# Designing a minibinder against YbeY

Our target is the endoribonuclease YbeY from Acetobacteraceae.

Target sequence: MEPPSTRADIDIIIEDPRWRFSIPNTKRAIYRAFQAVTRQKGADFENTPMPTVLLSTDRVVKRLNSRFRNKNKPTNVLTFEPLSPLHGGDIILGYETVHKEAVSAQRSMRAHLSHLVVHGVLHLSGYDHHHPGEAREMEGIETRTMRQLGFGDPWKQGIKRS

Starting binder sequence: MSEVERAVELVREKAERGRLLYLPPDGRLPPVSLEGDRLVFRSADSDEVLSSYAISQIVTAFVDDDGRIIFIVAASNGKPLILALPEID

Structure prediction before any mutation:
């Protein structure tokens, strides 16, 4: 077994095996999503720190949200700002919520996970969807990124950001 | 009790067997140990404490899909920090 590193393998953490059951090649899907959105932002993928992506459960997300919340809204993508310029922050997802949303939107788990990763990366890059101009720009990047990944328009299929 | 207690006990067991103190040949992850009620990261070169976290700072912990012990701690600045302790064989 290889020792761990601070590279991509350490940056994707899968707590619950249902993720891999639902999404074959889960880690590759996340890398492709990060690579695509980084390029759509006009950034160099090789020099952009990847966030830690934690694929977890709603129980863990709820606990983290409760302990570290300064926000008054529920979110389907929990993010934390980086503590170091060498790290891209954290993106944390709960399986049960992601699965429910994918079913409701009639989307594959892979497409929905990819969209949430793209969304989280944009949020960590400073996009603020509370301002209408930034929300439209953010949606534009998300739409182009999802098309580049081979998925449909997330906003036309009933998928909503919360 | 909890997943945190189970994860802490696993760190203790692995540290007693020397597994968590193994430095990978081409990596520089600091060795980790459980010292009293603290998770302690030390420099492999100098044995200097680089960081430490009280068990009370651990918000949650689990073993991930690759066998790594994951801790999520409340850092002193009030922000979360995710620590991934490798499986050492």
């Amino acid at each position: 077994m290889e020792p761990p590193s601070t590279r991509a393998d350490i940056d994707i953490i899968i707590e619950d095996p249902r993720w891999r059951f639902s999404i074959p090649n889960t880690k590759r899907a996340i890398y492709r999503a990060f690579q695509a959105v980084t390029r759509q932002k006009g950034a160099d993928f090789e020099n952009t720190p990847m966030p830690t992506v934690l694929l977890s459960t709603d129980r863990v997300v709820k606990r983290l949200n409760s302990r570290f919340r300064n926000k008054n809204k529920p979110t389907n993508v929990l993010t934390f700002e980086p503590l170091s310029p060498l790290h891209g922050g954290d993106i944390i997802l709960g399986y049960e919520t992601v699965h429910k949303e994918a079913v409701s939107a009639q989307r594959s788990m892979r497409a929905h996970l990819s969209h949430l990763v793209v969304h989280g990366v944009l949020h960590l890059s400073g996009y603020d969807h509370h301002h209408p101009g930034e929300a439209r720009e953010m949606e534009g990047i998300e739409t182009r990124t999802m098309r580049q990944l081979g998925f449909g328009d997330p906003w036309k299929q009933g998928i909503k950001r919360s | 009790m909890s997943e945190v207690e189970r994860a802490v006990e696993l760190v203790r067991e692995k540290a007693e067997r020397g597994r968590l103190l193994y430095l990978p040949p081409d990596g520089r992850l600091p060795p980790v140990s459980l010292e009293g009620d603290r998770l302690v990261f030390r420099s492999a070169d100098s044995d200097e404490v680089l960081s430490s976290y009280a068990i009370s700072q651990i918000v949650t912990a689990f073993v991930d899909d690759d066998g790594r012990i994951i801790f999520i701690v409340a850092a002193s600045n009030g922000k979360p920090l995710i620590l991934a302790l490798p499986e050492i064989d």

Every structure and binding outcome here is a computed prediction, untested by experiment.

## The charged contacts and the patch at target L83

We begin with E3->F + D65->N. In the binder's first helix, E3 forms salt bridges with target R59 and R63. The binder's loop residue D65 pairs with target R20 and makes a backbone-to-backbone hydrogen bond with target I14.

In our computational screen, this mutant is predicted to bind more weakly than the start, which remains the current lead. The binder moves, F3 only grazes target R59, and N65 keeps the backbone bond but loses target R20. Removing acids that face arginines probably hurts, though we cannot separate the swaps.

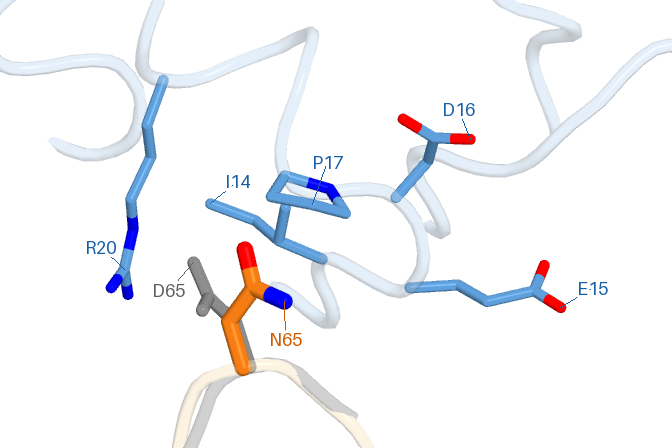
D65->N near target I14 and R20, with the old side chain gray, the new one orange and target residues blue. The close-ups each come from a single predicted structure, whose polar contacts are dashed; the description keeps to bonds found in a majority of the models.

Next comes K79->E + L81->I, at two binder strand positions that rest against target L83. Per the model, binding moves neither up nor down, so we keep the current lead. Both replacements still touch L83, which suggests that this contact is fairly indifferent to charge at 79 or branching at 81.

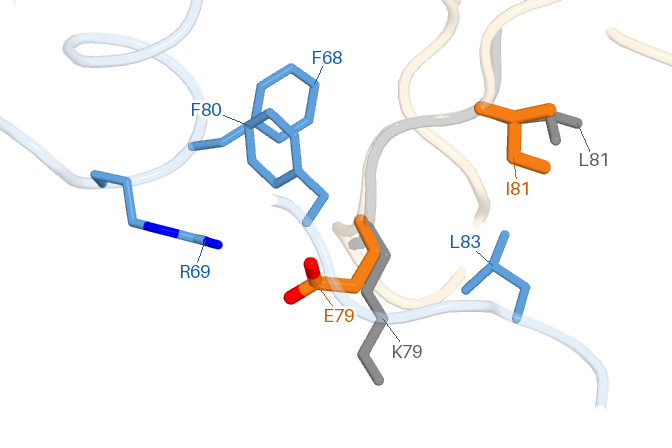
K79->E + L81->I beside target F68, R69, F80 and L83.

Now consider E3->K + D64->I. Binder E3 pairs with those target arginines, while binder D64 lies against target I13.

Engineered into the current lead, these swaps greatly loosen predicted binding. K3 pairs with target E15 instead, and the binder repositions. It gains contacts with target L54, V60 and L64, but binder D65 loses its backbone bond to target I14. Repulsion between lysine and the arginines may be responsible, as may a disturbance of the loop following position 64.

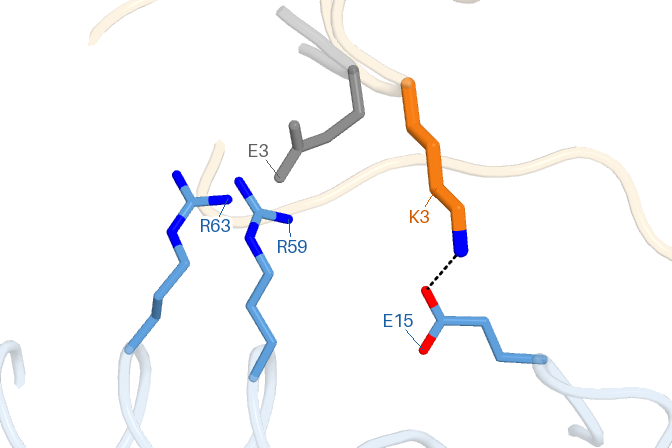
E3->K with target E15, R59 and R63.

## The strands and loop around target I13

Our next mutant is L34->I + I70->V. Binder L34 has no lasting contact with the target, and binder I70 leans on target I13.

With these swaps, the model says, the binder may well bind more avidly, and both go forward in the current lead. V70 still meets target I13, and I34 stays out of the interface. The contacts do not explain the gain, and neither swap can claim it alone.

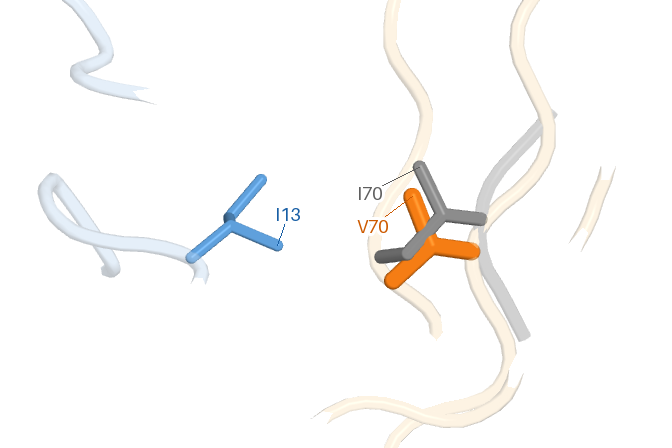
I70->V next to target I13.

From there we try S51->P + F62->Y. Binder S51 touches target M1, while binder F62 lies across target I13, E15 and L54.

Against the current lead, the mutant is at a disadvantage in predicted binding. P51 lets go of the target, and Y62 keeps I13 and E15 but loses L54. The added hydroxyl may suit that partly nonpolar patch poorly. Proline, lacking a backbone NH, could also disturb its strand.

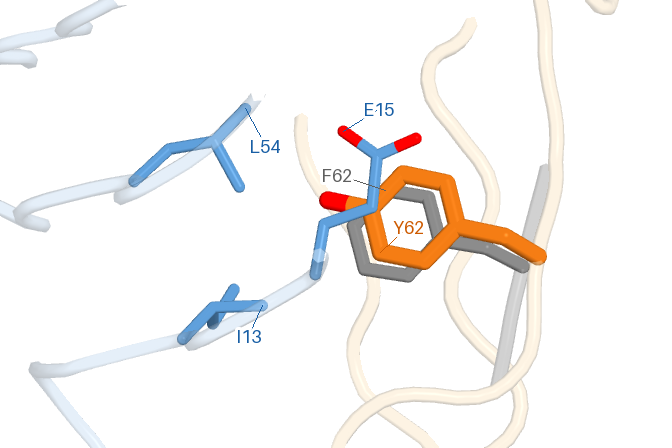
F62->Y among target I13, E15 and L54.

Take R68->L + A84->G. Binder R68 donates a hydrogen bond to the backbone of target I12, while sitting near the like charge of target K27. Binder A84 just brushes target I13.

Our screen predicts weaker binding. The binder settles differently, with L68 against target I13 and G84 out of contact. Leucine's side chain cannot replace the hydrogen bond, and glycine tends to destabilize strands, so either could contribute.

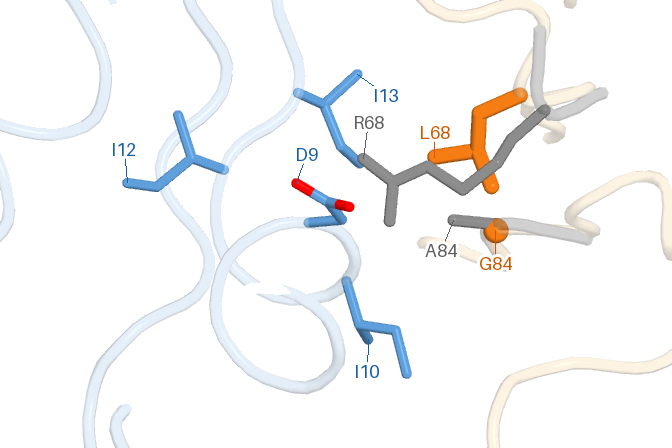
R68->L + A84->G with target D9, I10, I12 and I13.

What about D64->W + P80->M? Binder D64 sits on target I13, and binder P80 sits against the rings of target F68 and F80.

Per the model, binding moves sharply downward. Locally, W64 adds contact with target I12 and a hydrogen bond to the backbone of target I14, while M80 also reaches target L64 and D90. But the binder is displaced: its D65 loses the backbone bond to I14, and its D66 loses a salt bridge to target K27. Plausibly, the bulky tryptophan pushes that loop out of place.

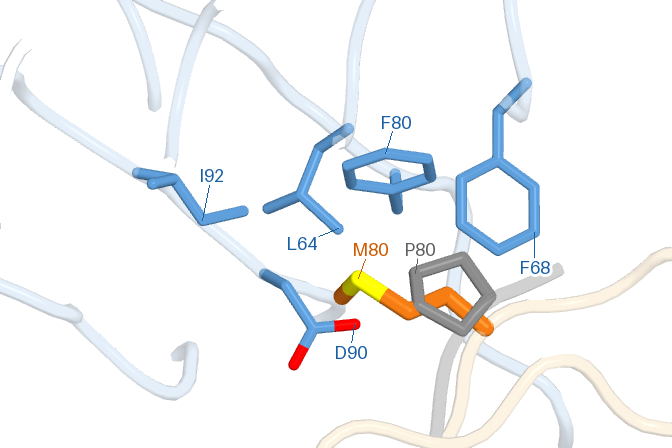
P80->M amid target L64, F68, F80 and D90.

In the loop itself, we have D65->E + D66->Y. In the current lead, D65 holds the backbone of target I14 and pairs with target R20 and K27, while D66 also pairs with K27.

Built into the current lead, the swaps roughly preserve predicted binding and are not carried forward. Although the binder moves, E65 retains the backbone bond and the R20 bridge, and adds contact with target P17. Y66 lies against target I14 and K27. The salt bridges to K27 therefore seem replaceable, perhaps by this extra packing.

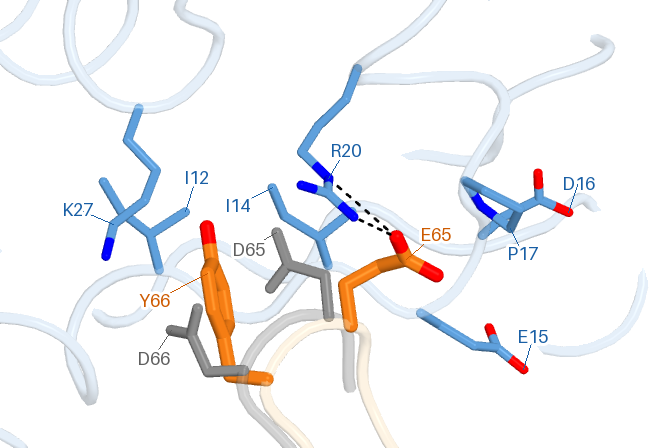
D65->E + D66->Y near target I14, P17, R20 and K27.

## The periphery and the central strands

We turn to L50->R + P86->V. Binder L50 skims target M1 and E2, and binder P86 sits in a loop without a regular target partner.

With this pair, the binder may well hold the target more avidly, according to the prediction, and the mutant becomes the current lead. Neither new residue makes a persistent target contact, so the contacts leave this gain unexplained.

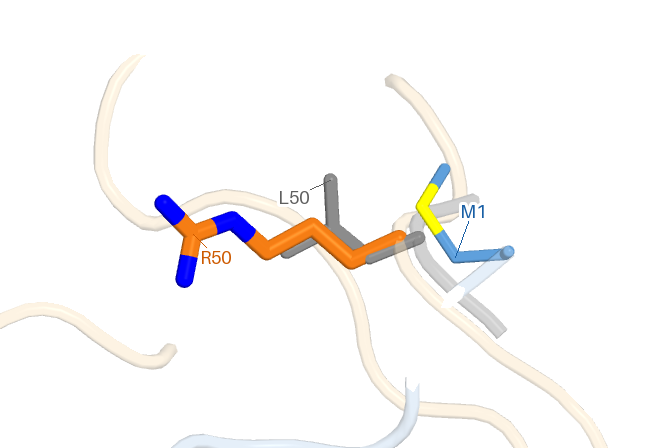
L50->R with target M1.

Back in the central strands, we try F62->M + R68->I. Binder F62 covers target I13, E15 and L54. Binder R68 now has a salt bridge to target D11 as well as its bond to the backbone of target I12.

Here the predicted advantage goes to the current lead. M62 loses target I13, I68 trades its polar interactions for contact with target I10, and binder D65 parts from target K27. Losing the broad aromatic ring, the arginine's bonds, or both could account for it.

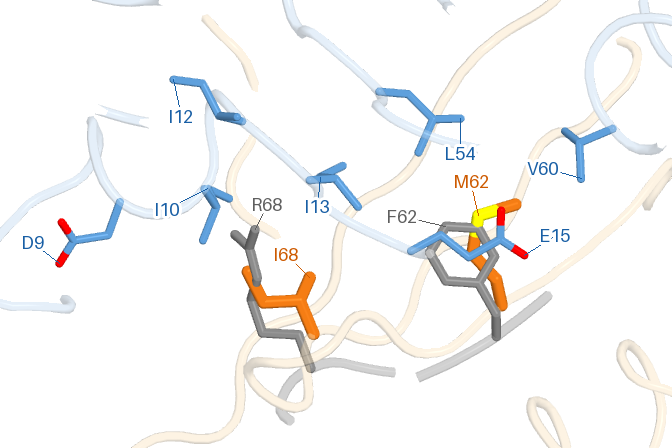
F62->M + R68->I with target I10, I12, I13, E15 and L54.

The swaps D26->G + N77->A both fall in binder loops. D26 has no consistent target contact, and N77 lightly touches target L83.

In our screen, they are predicted to leave binding essentially unchanged, so the current lead stays. Neither replacement engages the target, although binder K79 picks up target E81 and the backbone of target P82. The original side chains probably contribute little.

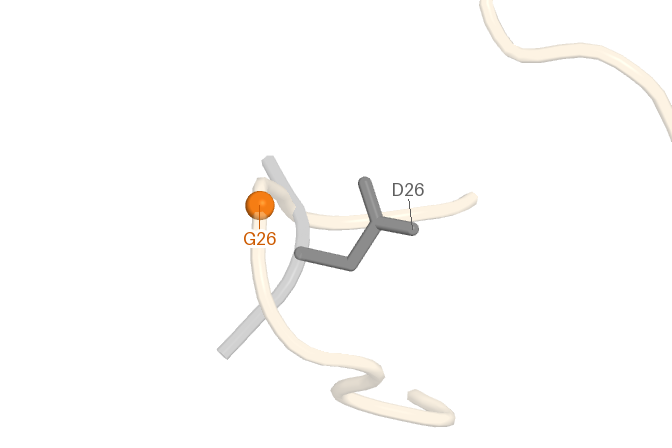
D26->G, with the old binder laid onto the new pose and no target residue near enough to draw.

Then comes R50->L + A74->V. The first swap restores leucine where binder R50 has no target partner, and the second enlarges an alanine that meets target F68.

Modelled binding moves neither up nor down, and we adopt neither swap. L50 makes no lasting contact, and V74 still meets F68, so there seems to be room for valine. The tie hints that P86->V mattered more than L50->R earlier, but the swap at 74 could be masking a loss.

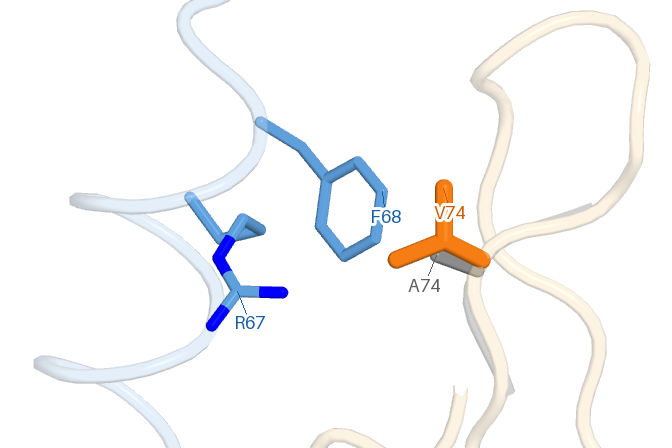
A74->V beside target R67 and F68.

With P24->A + D47->G, we change binder loop residues that have no steady hold on the target. Engineered into the current lead, they preserve predicted binding and are left behind. The replacements also stay out of the interface, which probably explains the tolerance.

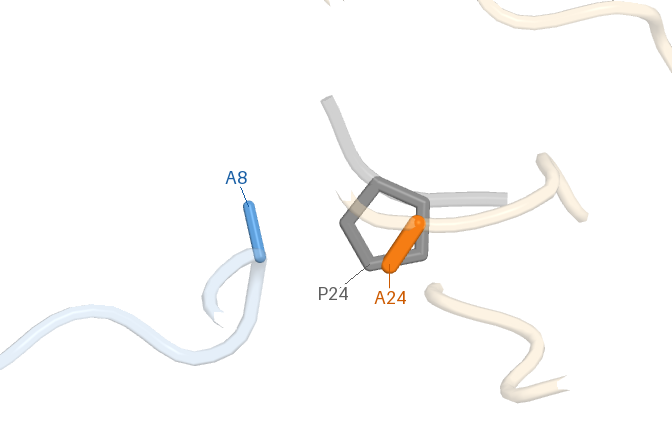
P24->A with target A8.

The mutant P31->V + D45->E also alters binder loop residues without regular target partners. The binder is expected to bind much as before, so the current lead stands. Neither V31 nor E45 finds a partner, and these loops apparently accommodate both the loss of a proline and a longer acid.

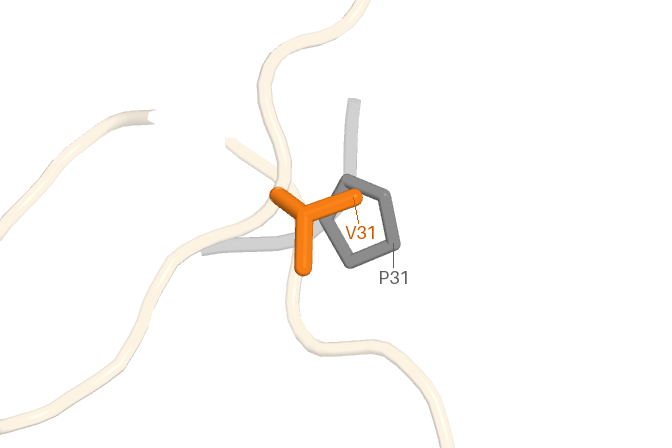
P31->V, with no target residue close enough to show.

## The target's D11 strand and its aromatic patch

Now we try Y53->A + R68->H. Binder Y53 makes no sustained target contact. Binder R68 engages target D11 and I12, close to the positive charges of target R7 and K27.

In predicted binding, the current lead has the advantage. Neither replacement holds the target, though binder L23 gains contact with target I10. Histidine is shorter than arginine and mostly neutral, so it probably cannot supply the same bonds. Removing the tyrosine might also affect the binder's fold.

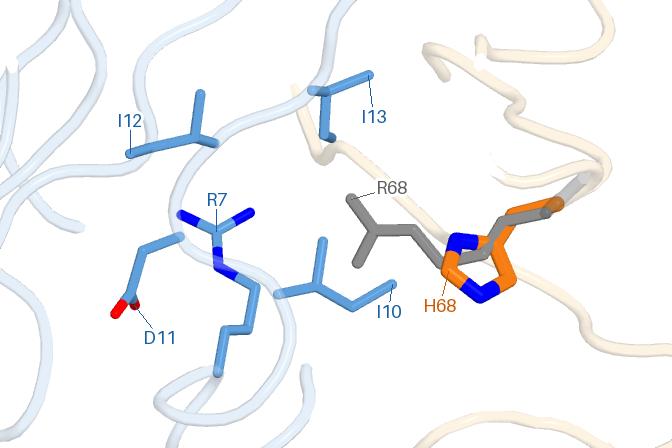
R68->H near target R7, I10, D11 and I12.

Next is R68->L + K79->V, replacing the binder arginine that bonds to target D11 and I12 and the binder lysine that touches target L83.

Our screen predicts that this weakens binding. V79 keeps its contact, but L68 only grazes target I10. In the binder's loop, D66 gains a salt bridge to target R20 while D65 loses its bridge to target K27. Since position 79 accepted glutamate earlier, losing the arginine is the likelier cause.

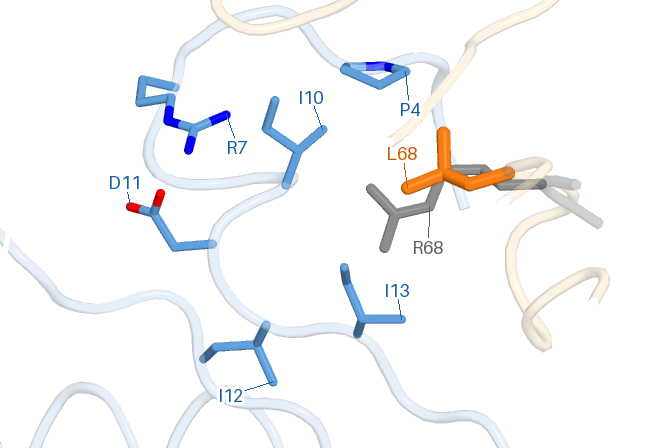
R68->L alongside target R7, I10, D11 and I12.

Consider S51->V + R68->V. In the current lead, S51 has no stable target contact, and R68 still bonds to target D11 and I12.

Per the model, binding moves downward. The binder changes position, V51 stays out of contact, and V68 rests on target I10. Again binder D66 gains target R20 as binder D65 loses target K27. Valine generally suits a strand, but nonpolar contact seems a poor substitute for the arginine's bonds.

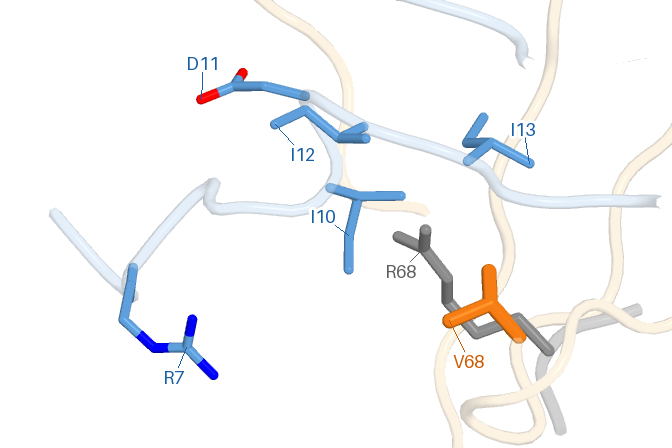
R68->V with target I10, D11, I12 and I13.

We come to K79->N + P80->M. Binder K79 lies against target L83, and binder P80 against target F68 and F80.

Introduced into the current lead, the pair preserves predicted binding and is not adopted. Those contacts all survive, and M80 also reaches target D90. Methionine seems acceptable here, which points toward tryptophan as the main trouble in D64->W + P80->M, although the backgrounds differ.

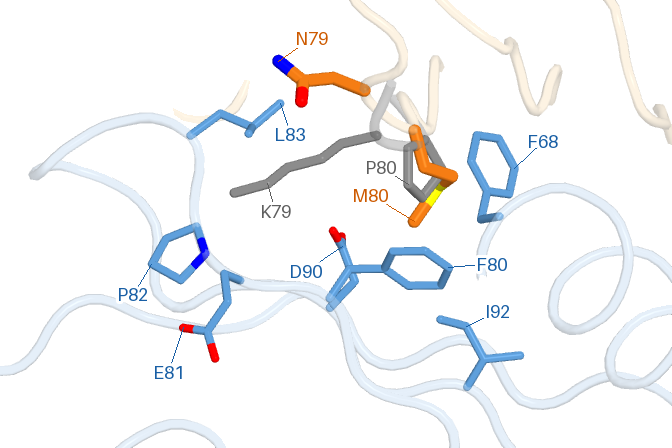
K79->N + P80->M among target F68, F80, L83 and D90.

## The whole interface

The best design overall carries L34->I + L50->R + I70->V + P86->V. It is predicted to bind better than the start, with a confidently modelled interface.

Final binder sequence: MSEVERAVELVREKAERGRLLYLPPDGRLPPVSIEGDRLVFRSADSDEVRSSYAISQIVTAFVDDDGRIVFIVAASNGKPLILALVEID

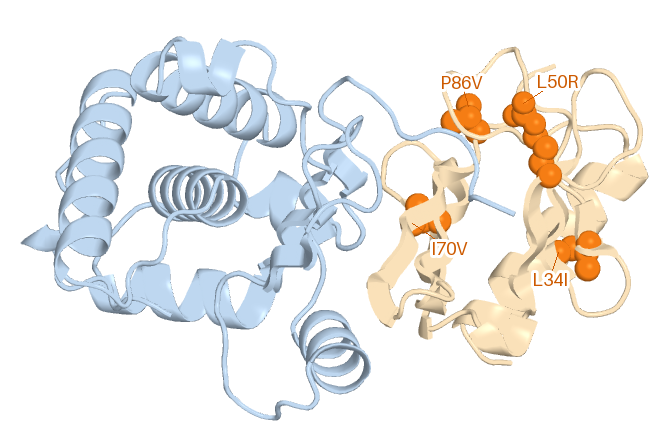
The final complex, with the target pale blue, the binder pale orange and side chains that differ from the start as orange spheres.

So what does this target want? The gains come from paired swaps that add no lasting contacts, so our clearest lessons concern what to preserve. The predictions favor arginine at binder position 68, reaching target D11 and the backbone of I12. Every mutant with leucine, isoleucine, valine or histidine there fares worse, though each carries a second swap. They also favor glutamate at binder position 3, facing target R63, and an acid at 65, facing target R20 with its backbone bonded to target I14.

For packing, the predictions favor phenylalanine at binder position 62, over target I13, E15 and L54, and a compact nonpolar residue at 70. Binder V59, I72, A74 and P80 cover the patch formed by target L64, F68 and F80, with some latitude at 74 and 80, as there is at neighboring 79 and 81.

The predictions argue against removing or reversing the charge at binder position 3, putting tyrosine or methionine at 62, or replacing the small aspartate at 64 with a bulky hydrophobic residue. Both of the largest predicted losses include such a swap at 64, and both break the backbone bond between binder D65 and target I14.